Reshaping a nanobody against nucleoside diphosphate kinase 3

The target is nucleoside diphosphate kinase 3, in this sequence: GSMLTILPLVLTPAAYSGVNERTFLAVKPDGVQRRLVGEIVRRFERKGFKLVALKLVQASEELLREHYAELSERPFYSRLVKYMSSGPVVAMVWQGLDVVRASRALIGATDPGDAMPGTIRGDFCVEVGK

The starting design is a nanobody: QVQLVESGGGMVQPGGSLRLSCAASGFKRPAFQEAWVRRAPGKGPEWVSTIINLYGMTYYADSVKGRFTISRDNAKNTLYLQMNSLKPEDTALYYCARVEVPPSEDGYEEKIYWGQGTQVTVSS

Predicted complex (target, then binder):
Amino acid sequence: GSMLTILPLVLTPAAYSGVNERTFLAVKPDGVQRRLVGEIVRRFERKGFKLVALKLVQASEELLREHYAELSERPFYSRLVKYMSSGPVVAMVWQGLDVVRASRALIGATDPGDAMPGTIRGDFCVEVGK
Amino acid sequence: QVQLVESGGGMVQPGGSLRLSCAASGFKRPAFQEAWVRRAPGKGPEWVSTIINLYGMTYYADSVKGRFTISRDNAKNTLYLQMNSLKPEDTALYYCARVEVPPSEDGYEEKIYWGQGTQVTVSS
């Protein structure tokens, strides 16, 4: 995973209702710096997903240290905090039929070498971890 | 061992206010996403509000926008729903939900936890 995070959003206690399913998508600082926000939005809208919410936001190092506190003894911790605070993130919520699974397919595999051409990671991520 | 416990429900007249709480215990991670969902008598679940704590992103169902406010207290690991200008159609069992994401950011399999619910009844 570089540049993107995808998470299901809690909609109901029972089950997703098809077209009302929602997912969270964040374009991380490197994706924003590379000016990929517009292309990502275009691809999601072309798939027929509805943009429900969008926010441009930069988290402070203090907030991120608290958020990632359970990783504080891991060797990558300082790098992770500095990366995620290095610039703004575009946080988005998308809605649509089977959007969690479909958005993961649209974005592609975490390792760019395994991500198919035509997916966002396959088209724009050229190195593992970036 | 992990537990979500809702509280603060009760009976209130139309136009009144209530504050729901959802206390989380036993969790090793901070909450990444939390939500309120309600179930009215004879109806299916209805999403009410979501907070994404790290980014300060909140959003609401149209039926409650402007009347309800979701918030949390990170020190107490507690989620809140402030409900103002309550209407009879707000009568429901209110559940909180918590979504955890593995620290690696690349997980596709999130874990979702639910509380047991707290009843809100709005009537004359």
């Amino acid at each position: 995973g570089s540049m993107l995070t995808i998470l299901p959003l809690v909609l109901t206690p029972a089950a997703y209702s098809g077209v009302n399913e929602r997912t969270f998508l964040a374009v991380k600082p490197d994706g924003v710096q590379r000016r990929l926000v517009g292309e990502i939005v275009r691809r999601f809208e072309r798939k027929g997903f509805k943009l429900v919410a969008l926010k441009l936001v930069q988290a402070s190092e203090e907030l991120l240290r608290e958020h990632y506190a359970e990783l504080s003894e891991r060797p990558f911790y300082s790098r992770l905090v500095k990366y995620m605070s290095s610039g703004p993130v575009v946080a988005m919520v998308w809605q649509g039929l089977d959007v969690v699974r479909a958005s993961r397919a649209l974005i592609g595999a975490t390792d760019p070498g395994d991500a198919m051409p035509g997916t966002i990671r396959g088209d724009f991520c050229v190195e593992v971890g970036k | 061992q992990v537990q979500l416990v809702e509280s603060g429900g009760g009976m209130v007249q139309p136009g009144g206010s209530l504050r729901l709480s959802c206390a989380a215990s036993g969790f090793k991670r901070p909450a990444f996403q939390e939500a309120w969902v309600r179930r009215a008598p004879g109806k299916g679940p209805e999403w009410v509000s979501t907070i994404i704590n790290l980014y300060g992103m909140t959003y609401y169902a149209d039926s409650v926008k402007g009347r309800f406010t979701i918030s949390r207290d990170n020190a107490k690991n507690t989620l809140y729903l402030q409900m103002n200008s309550l209407k009879p159609e707000d009568t429901a069992l209110y559940y909180c939900a918590r979504v955890e994401v593995p620290p690696s950011e690349d997980g596709y399999e999130e874990k979702i936890y639910w509380g047991q619910g707290t009843q809100v009844t709005v009537s004359s």

All structures and binding effects here are computed predictions, and none has been measured in an experiment. Residues are numbered sequentially along each chain, with no antibody scheme.

The nanobody's CDR2 loop lies against the target's strands, with binder residues Ile52, Tyr55, Met57 and Tyr59 covering a largely hydrophobic surface. In CDR1, Phe32 meets the target's Phe24 and His67, while Arg29 forms a salt bridge with target Glu70. CDR3 reaches the target's N-terminal stretch, Leu71 and Arg104. Each mutant is built on the best design so far, the incumbent, and compared with it.

1. Met57Glu is expected to reduce affinity. Methionine rests against the target's Ala53, Leu54, Lys55 and Ala91, and the mutant cannot be placed reliably. A likely reason is the cost of taking a charged group out of water onto a mostly nonpolar patch. The starting design stays.

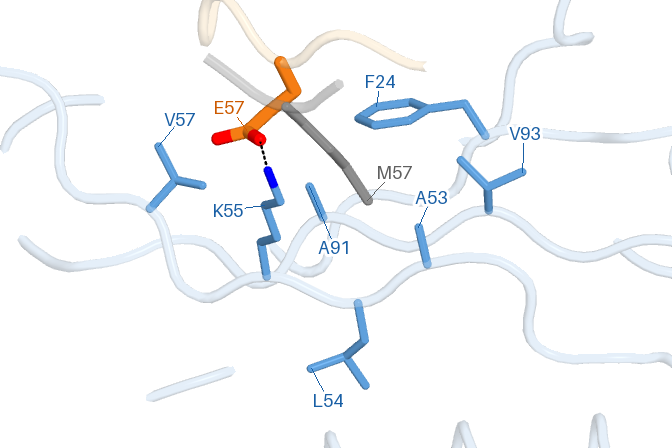
Met57Glu near target Ala53, Leu54, Lys55 and Ala91, with the old side chain gray, the new one orange and target residues blue. The close-ups each come from a single predicted structure, whose polar contacts are dashed; the text counts only contacts that most of the models share.

2. Tyr55Glu with Tyr59Pro is expected to reduce affinity greatly, and both are dropped. Binder Tyr55 covers target Phe24, Val57, Val89 and Ala91, while Tyr59 covers target Val52 and Val93. No trustworthy pose emerges without them. Lost aromatic surface, added charge and proline's backbone constraint could all contribute.

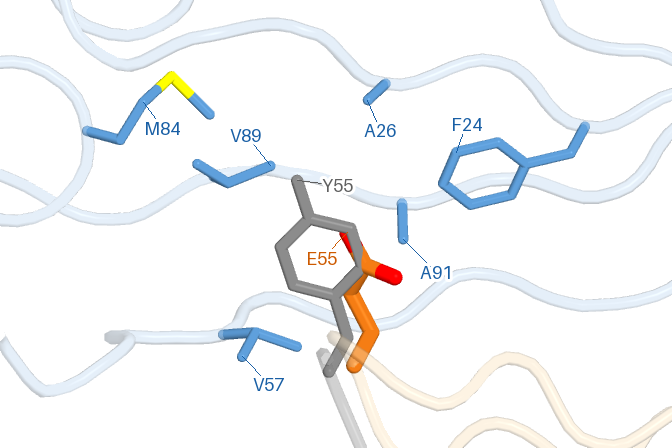
Tyr55Glu beside target Phe24, Val57, Val89 and Ala91.

3. For Ile52Tyr, the prediction is reduced affinity. Isoleucine sits against the target's Phe24, and with tyrosine the binding arrangement becomes uncertain. The larger ring may not fit there, so isoleucine stays.

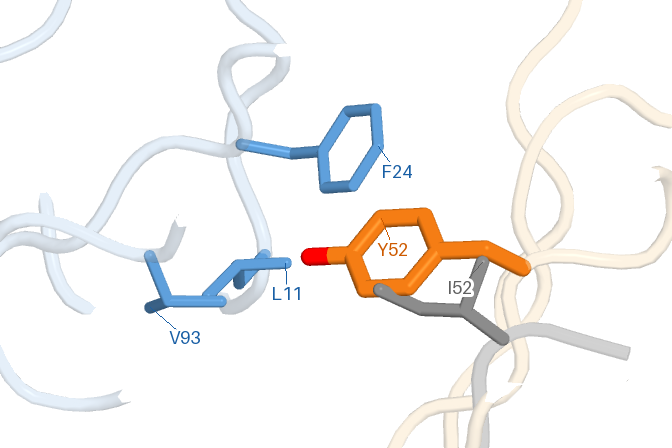
Ile52Tyr with target Leu11, Phe24 and Val93.

4. Together, Ala97Gln and Pro103Arg are expected to enhance affinity, making this mutant the incumbent. Where alanine only grazes target Val10, glutamine hydrogen-bonds to its backbone. Arginine trades proline's contacts with target Glu70 and Leu71 for His67 and Tyr68, and bonds to the His67 backbone. Both longer side chains can donate hydrogen bonds, and either could account for the gain.

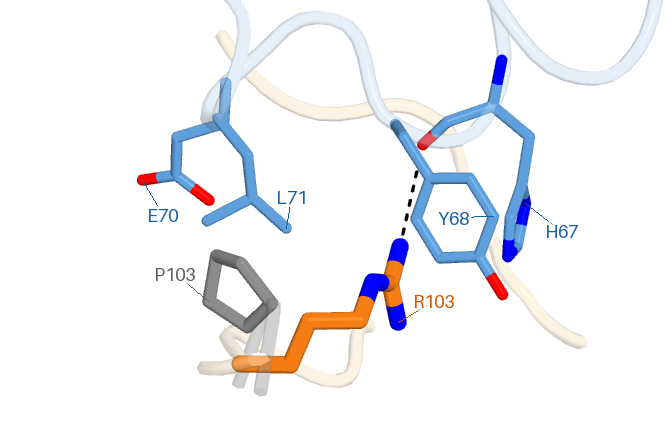
Pro103Arg among target His67, Tyr68, Glu70 and Leu71.

5. Gln33Ala is expected to enhance affinity and is carried forward. Glutamine leans on target Leu9, whereas alanine just brushes target Leu11. The contacts alone do not explain the gain, though removing a polar amide from beside these leucines may help.

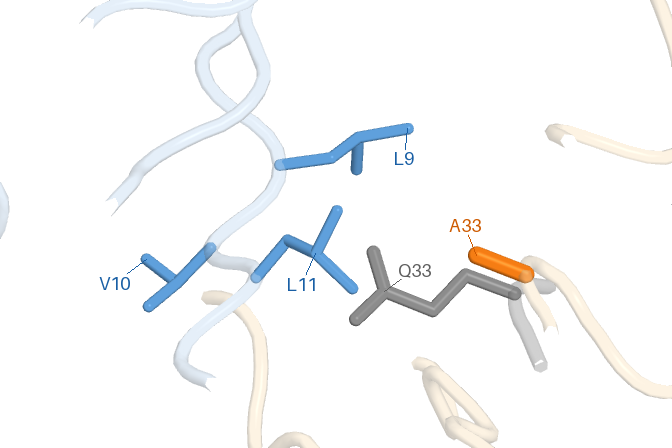
Gln33Ala next to target Leu9, Val10 and Leu11.

6. Pairing Met57Leu with Glu110Gln enhances predicted affinity, and both join the incumbent. Leucine keeps the target's Ala53, Leu54 and Ala91 and exchanges Lys55 for Met92, plausibly suiting this patch as a less flexible hydrophobe. Binder position 110, which by now touches target Val10 and forms a salt bridge with Arg104, gives those up for target Pro8. Elsewhere, binder Phe32 and Val37 regain target Leu7 and Thr12, respectively. Neither change can be credited alone.

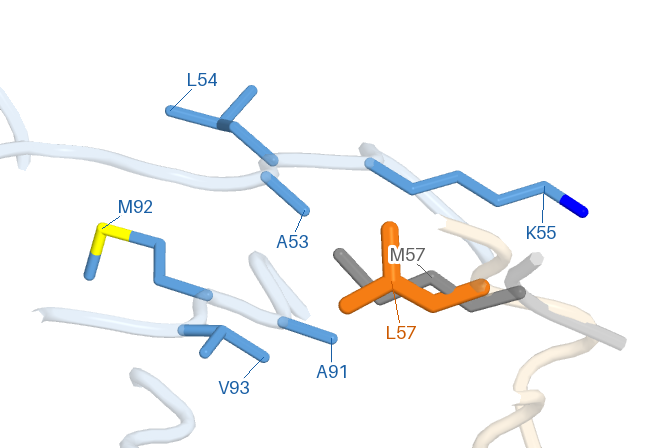
Met57Leu against target Ala53, Leu54, Ala91 and Met92.

7. Arg29Asp plus Leu57Tyr is expected to reduce affinity sharply, so the incumbent stands. Aspartate loses the salt bridge to target Glu70 and brings a like charge near it. Tyrosine touches target Ala53 and Val93 but loses leucine's other partners. The pose shifts, and binder Tyr55 and Gly56 lose their backbone hydrogen bonds to target Lys55. Repulsion, crowding or both may be responsible.

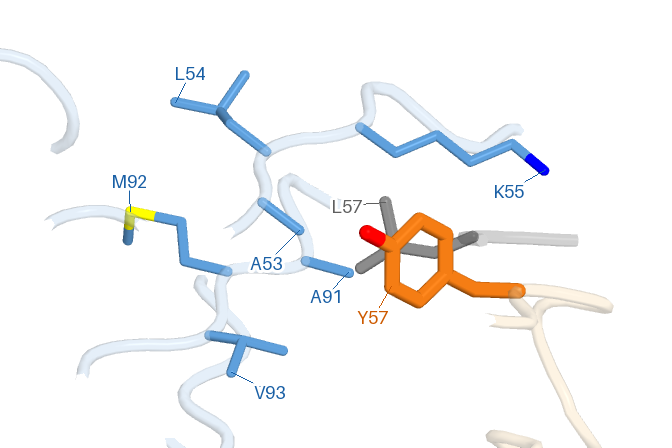
Leu57Tyr with target Ala53, Lys55, Ala91 and Val93.

8. Ile112Gly leaves expected affinity about the same and is not adopted. Glycine gives up isoleucine's contact with target Val10, while other contacts rearrange, including a new salt bridge between binder Glu105 and target Lys28. The isoleucine contact seems dispensable, or at least easily offset.

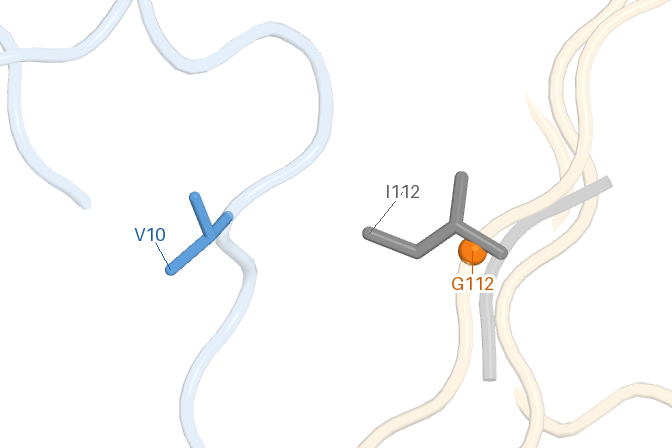
Ile112Gly beside target Val10.

9. With Val99Leu, predicted affinity hardly moves. Valine skims target Val10, while the longer leucine settles against target Leu11, and binder Trp47 picks up target Tyr16. The added contact brings no clear benefit, and valine stays.

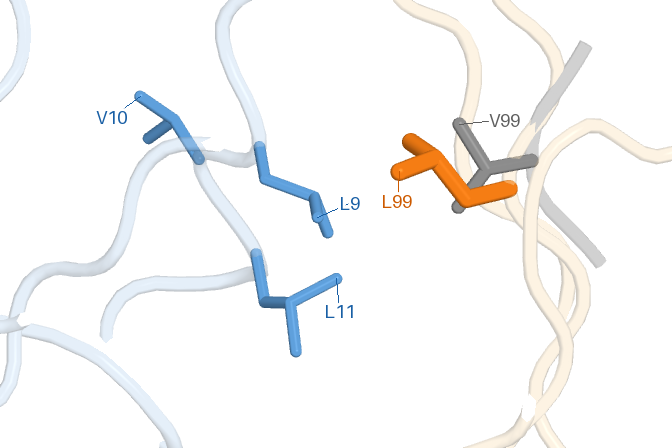
Val99Leu alongside target Leu9, Val10 and Leu11.

10. Leu57Trp and Arg103Val bring a large expected reduction in affinity and are discarded. Tryptophan spreads further than leucine, adding target Phe24, Lys55 and Val93, but binder Tyr55 loses target Val89 and its backbone bond to Lys55. Valine meets target Tyr68 and Leu71, replacing an arginine that in the incumbent only grazes target Glu70. The bulky indole may unsettle CDR2, although its effect is not isolated.

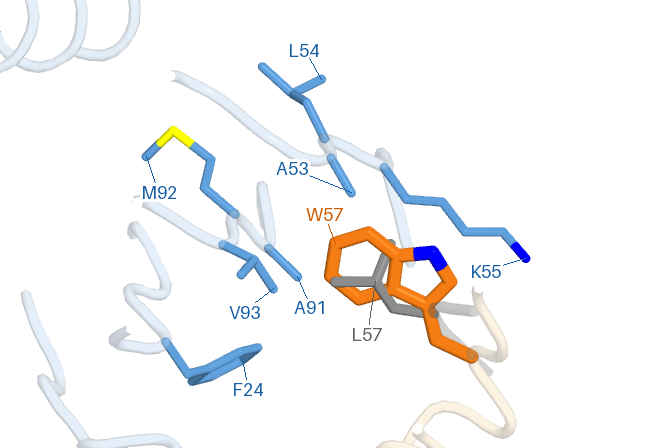
Leu57Trp amid target Phe24, Ala53, Lys55, Ala91 and Val93.

11. Arg103Gln is expected to leave affinity essentially unchanged, so arginine remains. In place of a glancing touch on target Glu70, glutamine makes a backbone hydrogen bond to it and lies against target His67, Tyr68 and Leu71. This position appears to accept either long polar side chain, with or without a charge.

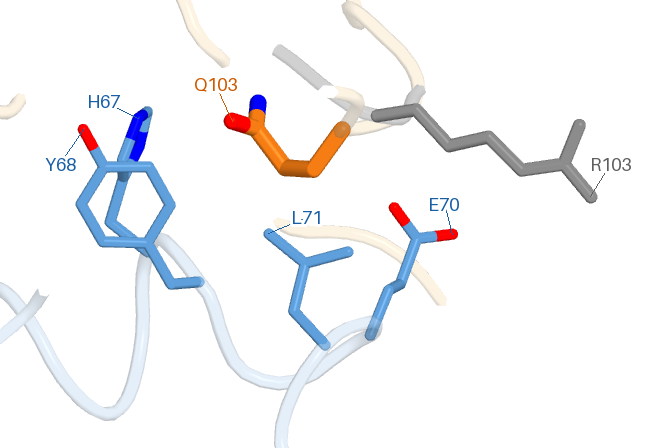
Arg103Gln near target His67, Tyr68, Glu70 and Leu71.

12. Combining Phe32Gln and Tyr55Ser is expected to reduce affinity severely, and neither is kept. Phenylalanine contacts the target's Leu7, Leu9, Phe24 and His67, of which glutamine retains only Leu7. Serine scarcely reaches the surface that tyrosine covers. Both rings border target Phe24, so losing their hydrophobic cover is a likely cause, with each one's share unknown.

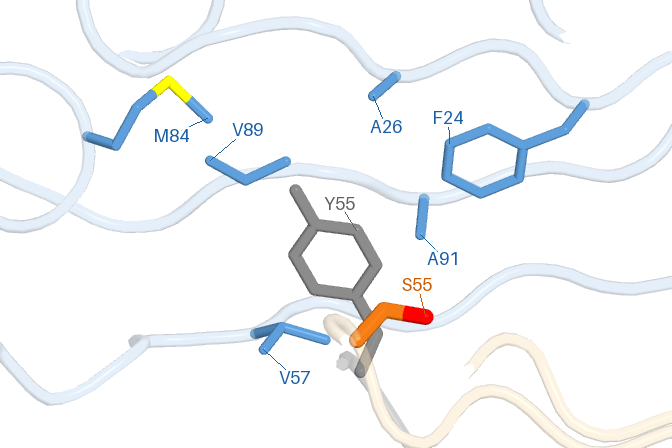
Tyr55Ser facing target Phe24, Val57, Val89 and Ala91.

13. Leu54Ile makes little difference to predicted affinity. The isomer holds on to target Leu64 and His67 while letting go of Ala59 and Leu63. Either branched hydrophobe seems adequate against this helix, and the incumbent keeps leucine.

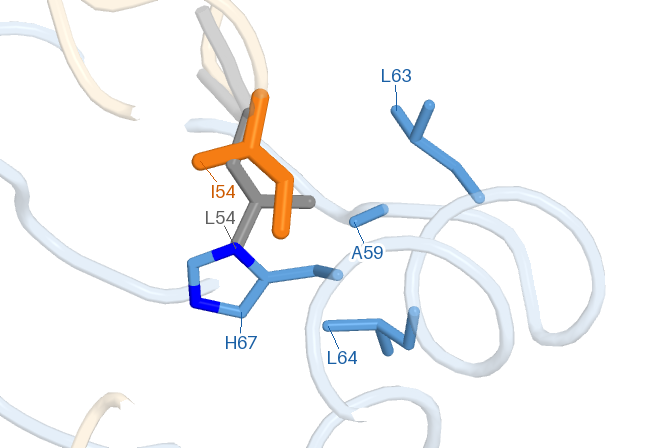
Leu54Ile by target Ala59, Leu63, Leu64 and His67.

14. Arg29Ser with Tyr59Lys is expected to reduce affinity greatly and is set aside. Serine cannot replace the salt bridge to target Glu70. Lysine stays on target Val52 and bonds to its backbone, but loses tyrosine's contacts with target Arg22, Ala53 and Val93. Binder Leu57 also slips off target Leu54. The new hydrogen bonding apparently cannot repay the combined losses.

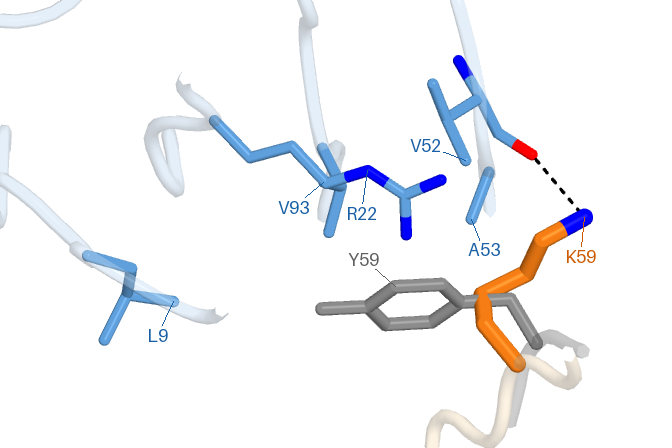
Tyr59Lys with target Arg22, Val52, Ala53 and Val93.

15. After Tyr108Lys, expected affinity is about level, and tyrosine is retained. The ring lies against target Arg104, which lysine hardly reaches. Since even a like charge is tolerated, this contact probably contributes little.

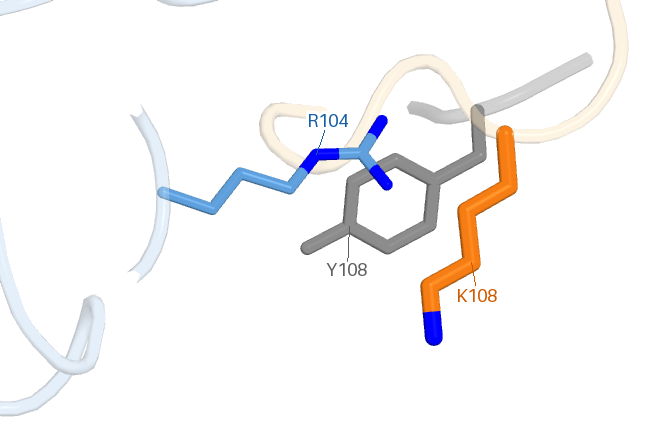
Tyr108Lys next to target Arg104.

16. Gly56Tyr and Gln110Phe together reduce predicted affinity by a wide margin, leaving the incumbent in place. Tyrosine loses glycine's backbone bond to target Lys55 and merely brushes target His67. Phenylalanine meets target Val10 instead of Pro8. The pose shifts, parting binder Phe32 from target His67 and binder Trp47 from target Arg22. Glycine may allow a close backbone approach that tyrosine blocks, but the other change could also matter.

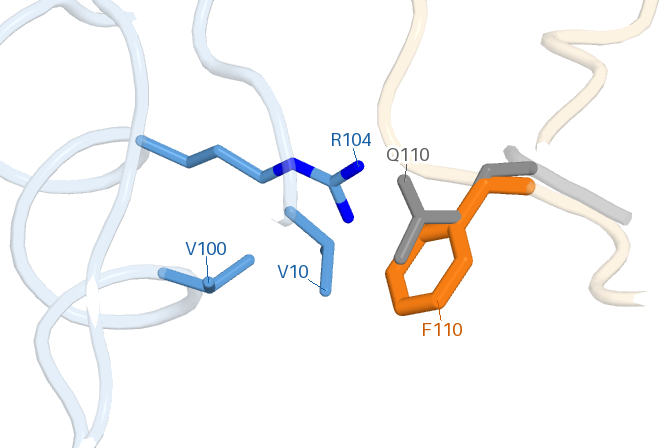
Gln110Phe near target Val10, Val100 and Arg104, with the old binder laid onto the new pose.

17. Ser104Tyr is expected to enhance affinity and is adopted. Serine makes only faint contact with target His67 and Tyr68, whereas tyrosine reaches the target's Leu71, Phe76 and Leu80. Covering that hydrophobic patch with a ring probably drives the gain. Binder Arg103 also gains hydrogen bonds to target His67, and binder Val101 meets target Pro8, although binder Ile112 leaves target Val10.

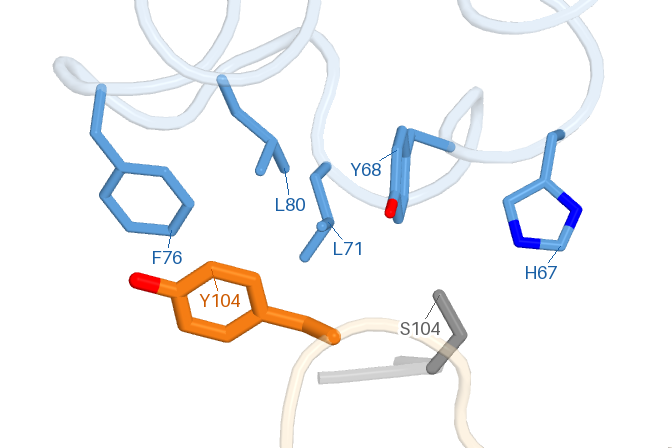
Ser104Tyr among target His67, Tyr68, Leu71, Phe76 and Leu80.

The best design overall carries Gln33Ala, Met57Leu, Ala97Gln, Pro103Arg, Ser104Tyr and Glu110Gln. Its modelled interface is confident, and the changes together are expected to enhance affinity greatly over the start.

Final sequence: QVQLVESGGGMVQPGGSLRLSCAASGFKRPAFAEAWVRRAPGKGPEWVSTIINLYGLTYYADSVKGRFTISRDNAKNTLYLQMNSLKPEDTALYYCQRVEVPRYEDGYEQKIYWGQGTQVTVSS

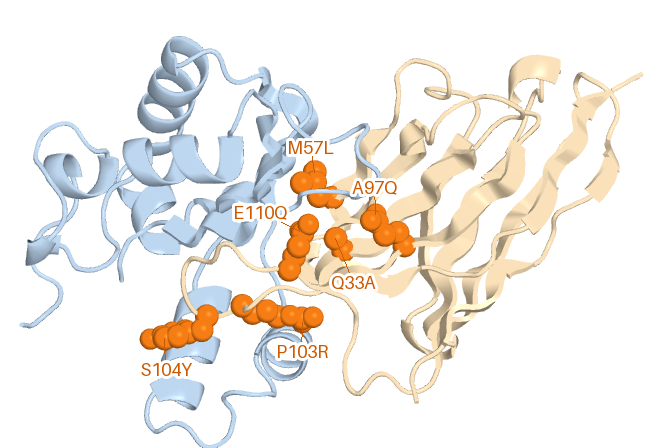
The whole final complex, with the target pale blue, the binder pale orange and side chains that differ from the start as orange spheres.

Against this target, the predictions favor well-fitted hydrophobic cover of the strands. Binder Phe32, Ile52 and Tyr55 surround target Phe24, Leu57 and Tyr59 extend that surface, and Tyr55 and Gly56 make backbone hydrogen bonds to target Lys55. That suggests aromatic rings at binder positions 32, 55 and 59, medium nonpolar side chains at 52, 54 and 57, glycine at 56, and a positive charge at 29 facing target Glu70. Much of this evidence comes from paired changes.

They also favor a small side chain at binder position 33 and an aromatic one at 104, each supported by a single change. Glutamines at 97 and 110 and a long polar residue at 103 fit well, though their separate contributions are unresolved. Positions 99, 108 and 112 appear tolerant of the replacements tried.

The things to avoid are a negative charge at binder position 57, a bulky ring at 52 and probably at 56 or 57, and polar replacements for the central aromatics. Extra contacts alone do not ensure higher predicted affinity, especially when CDR2 loses its backbone bonding along the way.